# Fitting a nanobody to bleomycin resistance protein

The surface this nanobody covers on bleomycin resistance protein is a stretch of beta strands bordered by loops. Aromatic rings and histidines lie across it, mixed with acidic and other polar side chains. All structures here are computed, and every statement about binding comes from a prediction of the interface, not from a measurement.

Target sequence: MAAESSNLSAPVPILRIFDVAKAYEFYRDYLGFTVDWEHRFEPGLPLYAQVSRAAATLHLSEHHGDGTPGTTLWIAVDDIGALHAELASKQYGFARPGAPEDGPGGPGFEVTDPFGNTLRFAQPE

Starting nanobody: QWQLVESGGGLVQAGGSLRLSCTASGRTAILYADGWYRQTAGNEREWVAFIWHGGNTYYADSVKGRFTISRDNAKNTVYLQMNSLKPEDTAVYYCARNEFSGGRPELLEYWGQGTPVTVSS

The two are predicted to dock like this:
């Protein structure tokens, strides 16, 4: 109801990817994001996609110049323990994150995708 | 509503040049990609060139080195500079815009009505 102000909306980060299958294993299958839409000019050209989970929306781009490899995102989580347990229960070949640790944004842990992008999940106090 | 209007088509001799324009009327899209397609009678549309919102350009092999796609954001216009034209380039040329927006559930696609290009030998 307070959305009439001309303030900024939540950012949609654009993350650089280099392999669509590996990106979807990480974001869709491991992290539980939904692929909302994909765009490719022609078969064989770079992919651009939107993925989302709850309020978190990301773009994944194979295009040169989009995103910077090694980007880190902070993502607030309602229940860090539940998220950690969810990820620990999955059977992917990725390294499992350690238990949540105290930090400036509350208890948290991070995961890194195959391309060097890091998602830091934290439960604000 | 968005409308895309192509212009700049016409008749030109082989070896000549034309510049096609595609102007989007209405609101300026923030995150988008623009492209050119062409179509001859009885055939499917063939992509020619695309320009990504970040400025990256892509070309079909048949036009590489001869065609250049570019954008003027102030005029909300995308151009296709066509040099060294060949009779095979004869077609109706269409521009298209794909609009992306964070948080939208779908991708939006808009097409112009086309501008004919004839390259005579």
């Amino acid at each position: 109801m307070a959305a009439e102000s001309s303030n900024l909306s939540a950012p949609v980060p654009i993350l650089r990817i280099f392999d669509v299958a590996k990106a979807y294993e990480f974001y869709r299958d491991y992290l539980g994001f939904t692929v909302d839409w994909e765009h490719r000019f022609e078969p064989g050209l770079p992919l651009y996609a939107q993925v989302s989970r709850a309020a978190a929306t990301l773009h994944l781009s194979e295009h040169h110049g989009d995103g910077t490899p090694g980007t880190t995102l902070w993502i607030a989580v309602d229940d860090i323990g539940a998220l950690h347990a969810e990820l620990a229960s999955k059977q992917y070949g990725f390294a499992r994150p350690g238990a949540p640790e105290d930090g400036p944004g509350g208890p948290g842990f991070e995961v890194t995708d195959p391309f060097g992008n890091t998602l830091r999940f934290a439960q604000p106090e | 509503q968005w409308q895309l209007v192509e212009s700049g088509g016409g008749l030109v001799q082989a070896g000549g040049s034309l510049r096609l324009s595609c102007t989007a009327s209405g609101r300026t899209a923030i995150l988008y990609a623009d492209g050119w397609y062409r179509q001859t009678a009885g055939n499917e549309r063939e992509w020619v060139a695309f320009i990504w919102h970040g400025g990256n350009t892509y070309y079909a092999d048949s036009v590489k080195g001869r065609f250049t796609i570019s954008r003027d954001n102030a005029k909300n216009t995308v151009y296709l500079q066509m040099n060294s034209l060949k009779p095979e380039d004869t077609a109706v040329y269409y521009c298209a815009r794909n609009e992306f927006s964070g948080g939208r559930p779908e991708l939006l696609e808009y097409w112009g009505q086309g501008t004919p290009v004839t390259v005579s030998s």

Residues are numbered sequentially along each chain, not by an antibody scheme. At the start, the binder's CDR2 loop meets target Phe41, Tyr48, His63, His64 and Asp66, while CDR3 lies against target Trp37, His39 and Gln50. The binder's framework adds Trp47, which rests on target Glu42 and Leu45. Every mutation is in the binder, and each trial is built on and compared with the running best, initially the starting design.

Trial 1. W52T is predicted to bind more weakly. In CDR2, Trp52 lies against target Phe41, Tyr48, His63 and Asp66 and hydrogen bonds to Asp66. Threonine is probably too small to span that patch, although the variant yields no reliable model to inspect. The starting design stays.

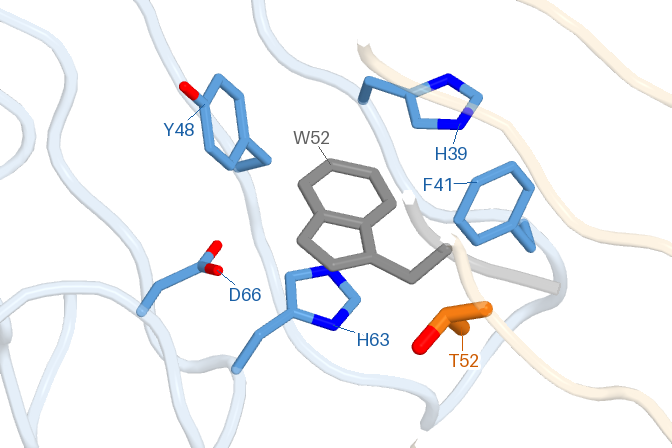
W52T beside target Phe41, Tyr48, His63 and Asp66, with the old side chain gray, the new one orange and target residues blue. Dashes in these pictures mark polar contacts in a single prediction; the text goes by what most predictions agree on, which may be fewer bonds.

Trial 2. W52Y leaves predicted affinity about the same. Tyrosine keeps the contacts with target Tyr48, His63 and Asp66, hydrogen bond included. It loses target Phe41, which binder Tyr37 and Trp47 pick up. Another aromatic hydrogen bond donor seems an adequate substitute, but the running best keeps tryptophan.

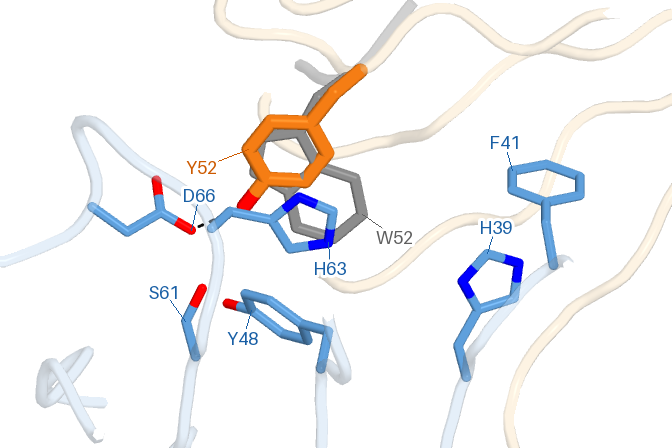
W52Y among target Phe41, Tyr48, His63 and Asp66.

Trial 3. With F50Y and H53F, both in CDR2, predicted affinity rises. Binder Tyr50 still leans on target Phe41 and adds a hydrogen bond to target His39, which phenylalanine's ring could not supply. Binder His53 only grazed target Asp66, and Phe53 finds no consistent partner in this model. Target Phe41 also trades binder Ala33 and Trp52 for Tyr37 and Trp47. Neither mutation can take sole credit, and both enter the running best.

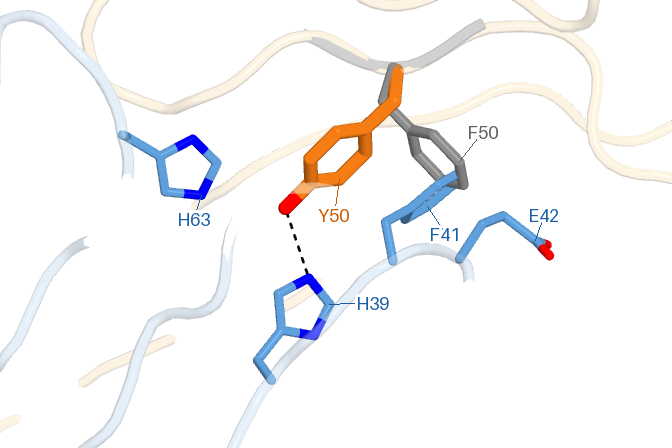
F50Y with target His39, Phe41, Glu42 and His63.

Trial 4. G103N and E106T make little difference to predicted binding and are not kept. Before and after, CDR3 position 103 only skims target Gln50 and Thr57, and position 106 skims target Trp37. The asparagine also brushes target Val12, and binder Leu107 settles against target Trp37, but both mutated positions appear peripheral.

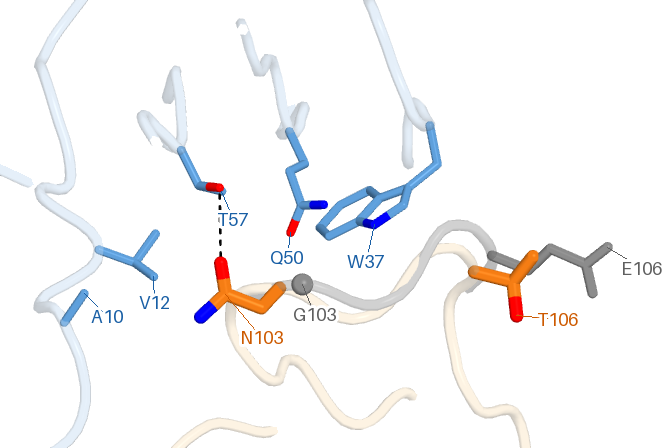
G103N and E106T near target Val12, Trp37, Gln50 and Thr57.

Trial 5. Together, W52T and F100Y are predicted to destabilize the complex. Binder Thr52 reaches only target His63, giving up Tyr48 and Asp66. In CDR3, Tyr100 preserves the packing against target Trp37, His39 and Tyr48 and gains a hydrogen bond to His39, while binder Tyr50 loses its own. Given trial 1, the missing tryptophan is the likelier cause. The pair is dropped.

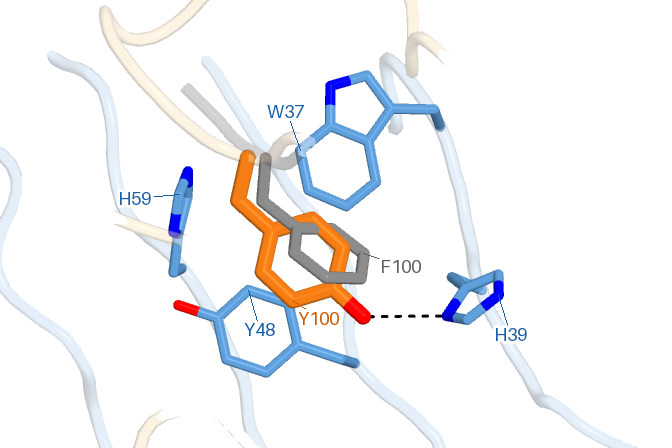
F100Y with target Trp37, His39, Tyr48 and His59.

Trial 6. L31F with W52T is predicted to bind far more weakly and is set aside. In CDR1, Leu31 had only glancing contact with target Tyr48 and His59. A bulkier ring there may compound the loss of binder Trp52, but the variant cannot be placed on the target with confidence, so no contacts confirm this.

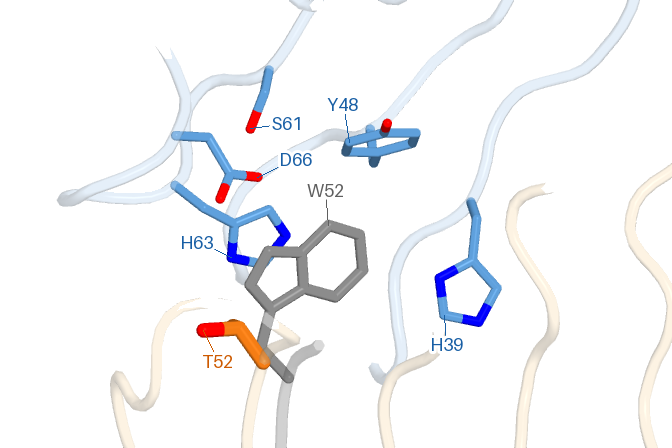
W52T near target His39, Tyr48, His63 and Asp66.

Trial 7. After P105A, predicted affinity holds steady. Proline and alanine alike sit at the fringe of target Asp36 and Trp37, so this CDR3 position apparently has no special need for proline's rigid ring. The running best is unchanged.

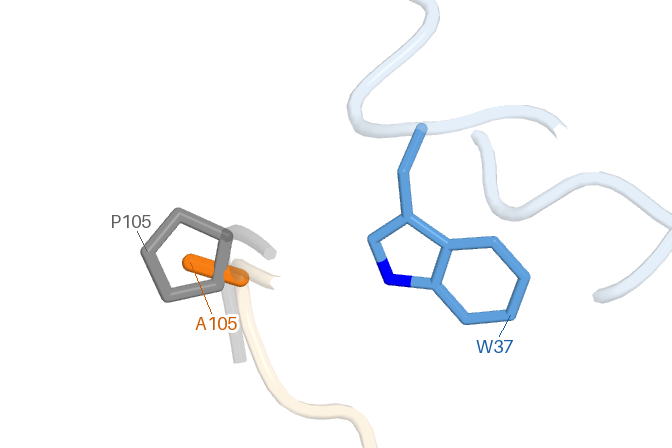
P105A next to target Trp37.

Trial 8. N56Y and G102Q are predicted to bind about as well as the running best, which stays. Binder Tyr56 still rests on target His64 but lacks asparagine's hydrogen bond to its backbone. In CDR3, Gln102 loses glycine's faint contacts with target Val12, Gln50 and His59, and Arg104 loses its backbone bond to target Gln50. Either these bonds contribute little or the new ring compensates.

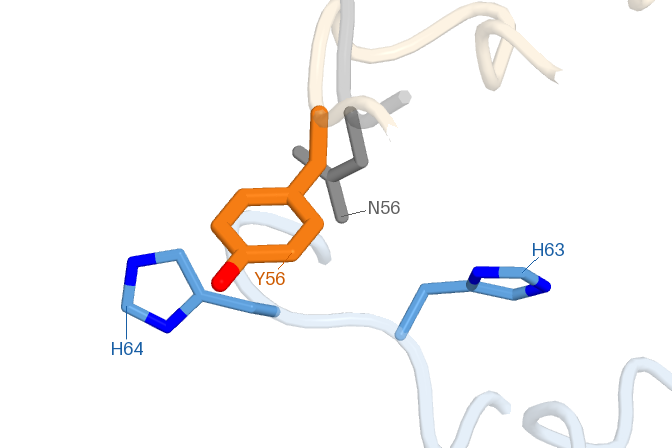
N56Y beside target His63 and His64.

Trial 9. R104P and L107P have no clear effect on predicted stability and are not adopted. Binder Pro104 lies against target Trp37 but forfeits the backbone hydrogen bonds to Trp37 and Gln50, and binder Pro107 leaves target His39. Among other shifts, binder Pro105 moves onto target Trp37 and His39. CDR3 seems able to offset lost bonds by repacking.

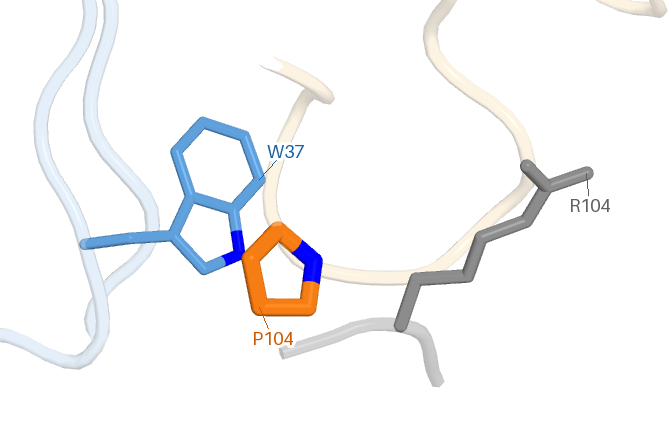
R104P by target Trp37, with the old binder laid onto the new pose.

Trial 10. With W52Y and F100Q, predicted affinity falls sharply, and both are discarded. No dependable structure emerges. Because W52Y alone was tolerated in the starting design, suspicion falls on the loss of binder Phe100: a flexible, polar glutamine would poorly replace a ring nestled among target Trp37, His39 and Tyr48. The pairing leaves that unproven.

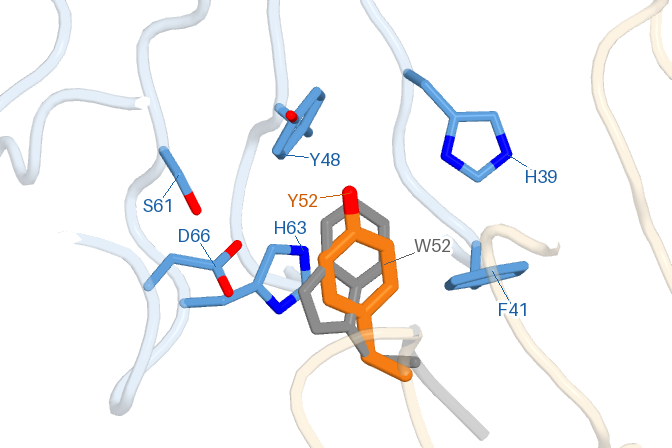
W52Y with target His39, Phe41, Tyr48, His63 and Asp66.

Trial 11. S101L and R104G leave predicted binding essentially where it was. Binder position 101 remains at the edge of target Trp37 and Gln50, and Gly104 makes the same backbone hydrogen bonds to them as arginine did. That suggests the arginine side chain adds little. Neither mutation is carried forward.

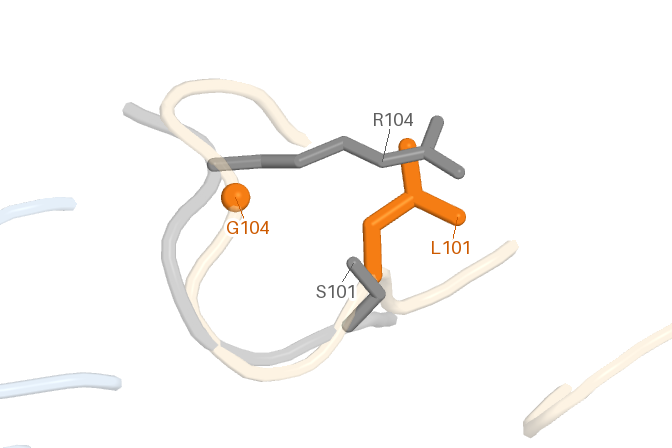
R104G and S101L, with no target residue close enough to be drawn.

Trial 12. W52Q is predicted to destabilize the complex severely and is rejected. Glutamine can donate a hydrogen bond, as binder Trp52 does to target Asp66, but has no broad ring to lay against target Tyr48 and His63. A donor alone is probably insufficient, though the modelled placement is too uncertain to show why.

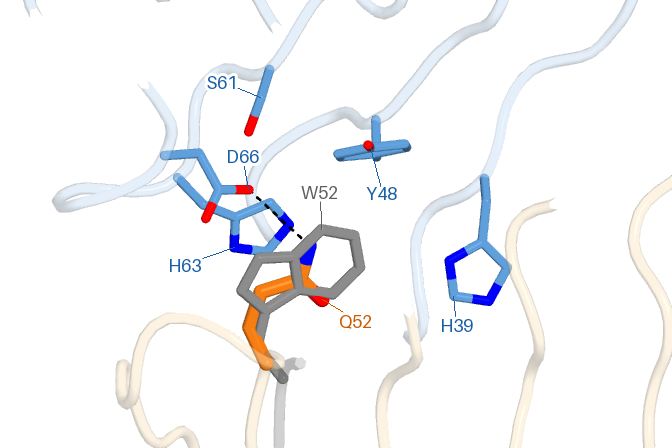
W52Q among target His39, Tyr48, His63 and Asp66.

Trial 13. Combining Y50F and W52T makes predicted affinity fall steeply. The binder loses both the hydroxyl that bonded to target His39 and the ring that covered target Tyr48, His63 and Asp66. Weakening two nearby CDR2 contacts may unseat the loop, but there is no trustworthy model to check. The design from trial 3 remains the running best.

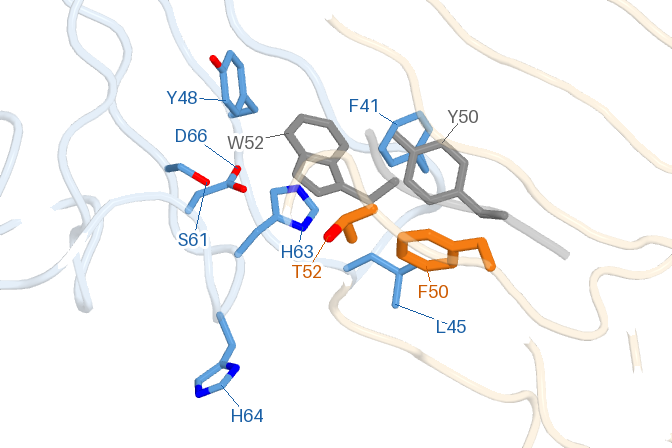
W52T and Y50F with target Phe41, Leu45, Tyr48, His63 and Asp66.

Trial 14. N98V with P105K is predicted to bind more tightly. Where proline hardly reached the target, binder Lys105 forms a salt bridge with target Asp36 and a hydrogen bond to target Ser52. Binder Val98 gives up asparagine's hydrogen bond to target His39 but packs against both His39 and Phe41. Nearby, binder Tyr37 bonds to the backbone of target Phe41, and binder Tyr50 loses its His39 bond while reaching target Leu45. Charge pairing and nonpolar packing could each contribute, and both CDR3 mutations join the running best.

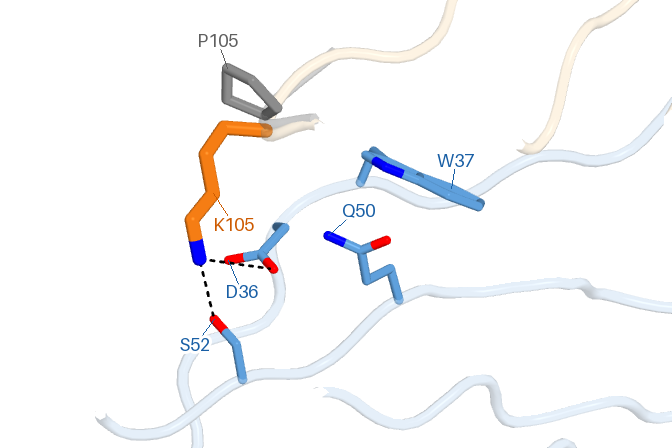
P105K with target Asp36, Trp37, Gln50 and Ser52.

Trial 15. F53Y and R104N lower predicted affinity and are left behind. In the running best, binder Phe53 now sits against target Ile14, Tyr48 and Asp66, whereas Tyr53 holds no lasting contact. Binder Asn104 retains the backbone bonds to target Trp37 and Gln50. This points tentatively to position 53, where a hydroxyl may fit poorly beside the nonpolar isoleucine.

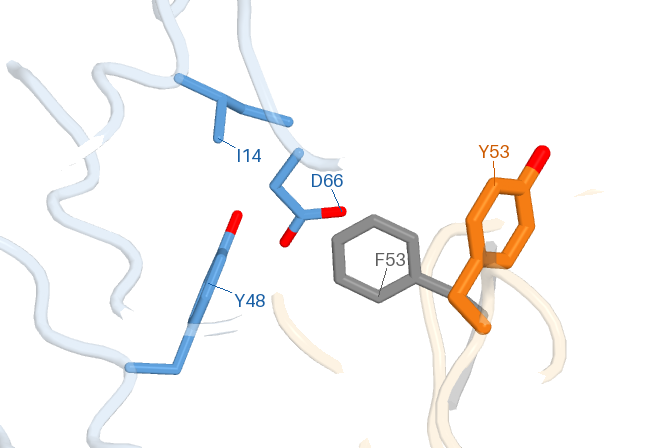
F53Y near target Ile14, Tyr48 and Asp66.

Trial 16. W52T, applied alone to the current running best, is predicted to bind more weakly. Threonine keeps target His63 but loses Phe41, Tyr48 and Asp66, and a new hydrogen bond from binder Tyr50 to target His63 apparently cannot make up the difference. Tryptophan stays.

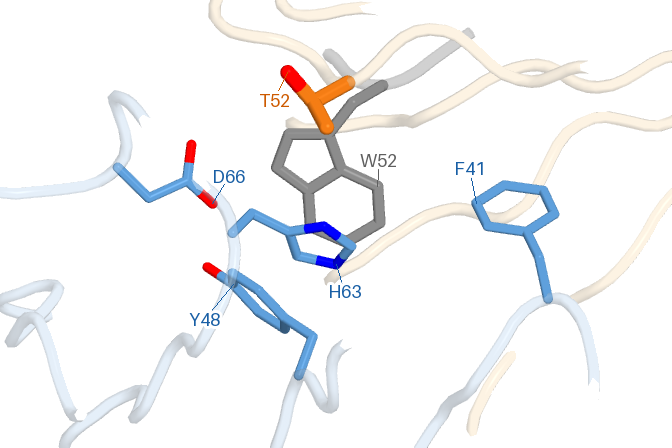
W52T with target Phe41, Tyr48, His63 and Asp66.

Trial 17. G54T is predicted to stabilize the complex and is kept. Glycine made no regular contact from this CDR2 position, and threonine only brushes target His64, Gly65 and Asp66. Binder Tyr50 gains a hydrogen bond to target His63, while binder Tyr58 and Val98 lose target Pro46 and Phe41, respectively. These contacts do not clearly explain the gain; replacing a flexible glycine may steady the loop.

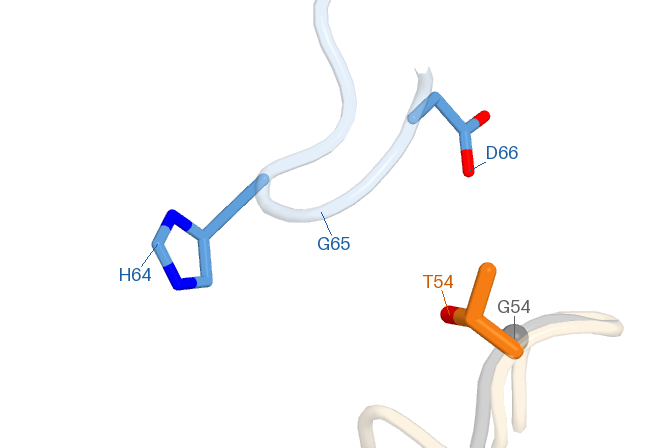
G54T beside target His64, Gly65 and Asp66.

Trial 18. With L31M and W52I, predicted affinity falls a long way. Binder Met31 stays marginal, just reaching target His59. Binder Ile52 retains only target His63, and neighboring Tyr50 and Phe53 lose contacts too, although binder Thr54 and Tyr58 gain hydrogen bonds to target Asp66 and His63. A branched hydrophobic side chain seems a poor replacement for a flat ring, but the methionine's share is not isolated. Neither is kept.

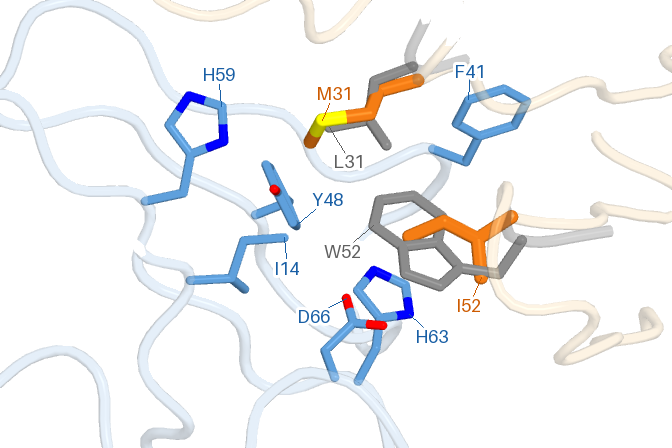
W52I and L31M with target Phe41, Tyr48, His59, His63 and Asp66.

The best design overall comes from trial 17. It carries F50Y, H53F, G54T, N98V and P105K, has a confidently modelled interface, and is predicted to bind far more tightly than the start.

Final sequence: QWQLVESGGGLVQAGGSLRLSCTASGRTAILYADGWYRQTAGNEREWVAYIWFTGNTYYADSVKGRFTISRDNAKNTVYLQMNSLKPEDTAVYYCARVEFSGGRKELLEYWGQGTPVTVSS

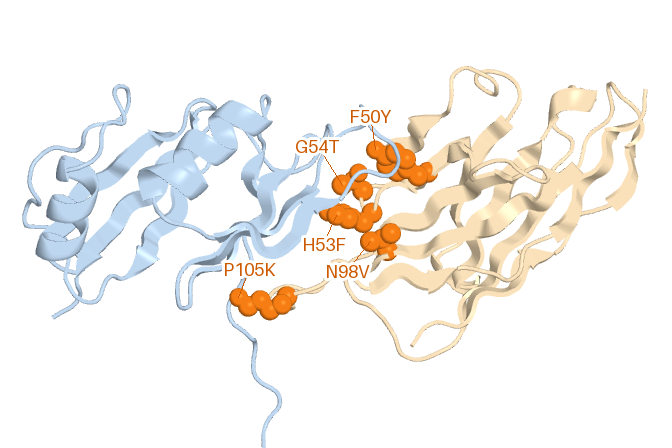
The whole final complex, with the target pale blue, the binder pale orange and side chains that differ from the start as orange spheres.

For this target, the predictions most consistently favor an aromatic hydrogen bond donor at binder position 52, covering target Tyr48 and His63 and bonding to Asp66. Tryptophan serves, and tyrosine matches it in the starting design. Around it, they favor binder Tyr50 together with Phe53, reaching target Phe41 and Ile14 respectively, and threonine over glycine at position 54. Framework Tyr37 and Trp47 extend the binder's hold along the target loop that carries Phe41.

In CDR3, the predictions favor a ring at position 100 against target Trp37, His39 and Tyr48, plus the combination of a small nonpolar Val98 on target His39 and a positive Lys105 facing target Asp36. Binder positions 103 and 104 work through their backbones, and the stretch from 101 to 107 tolerates varied side chains. The changes to avoid are small or nonaromatic residues at binder position 52 and, on the less certain evidence of paired mutations, glutamine at 100 or tyrosine at 53.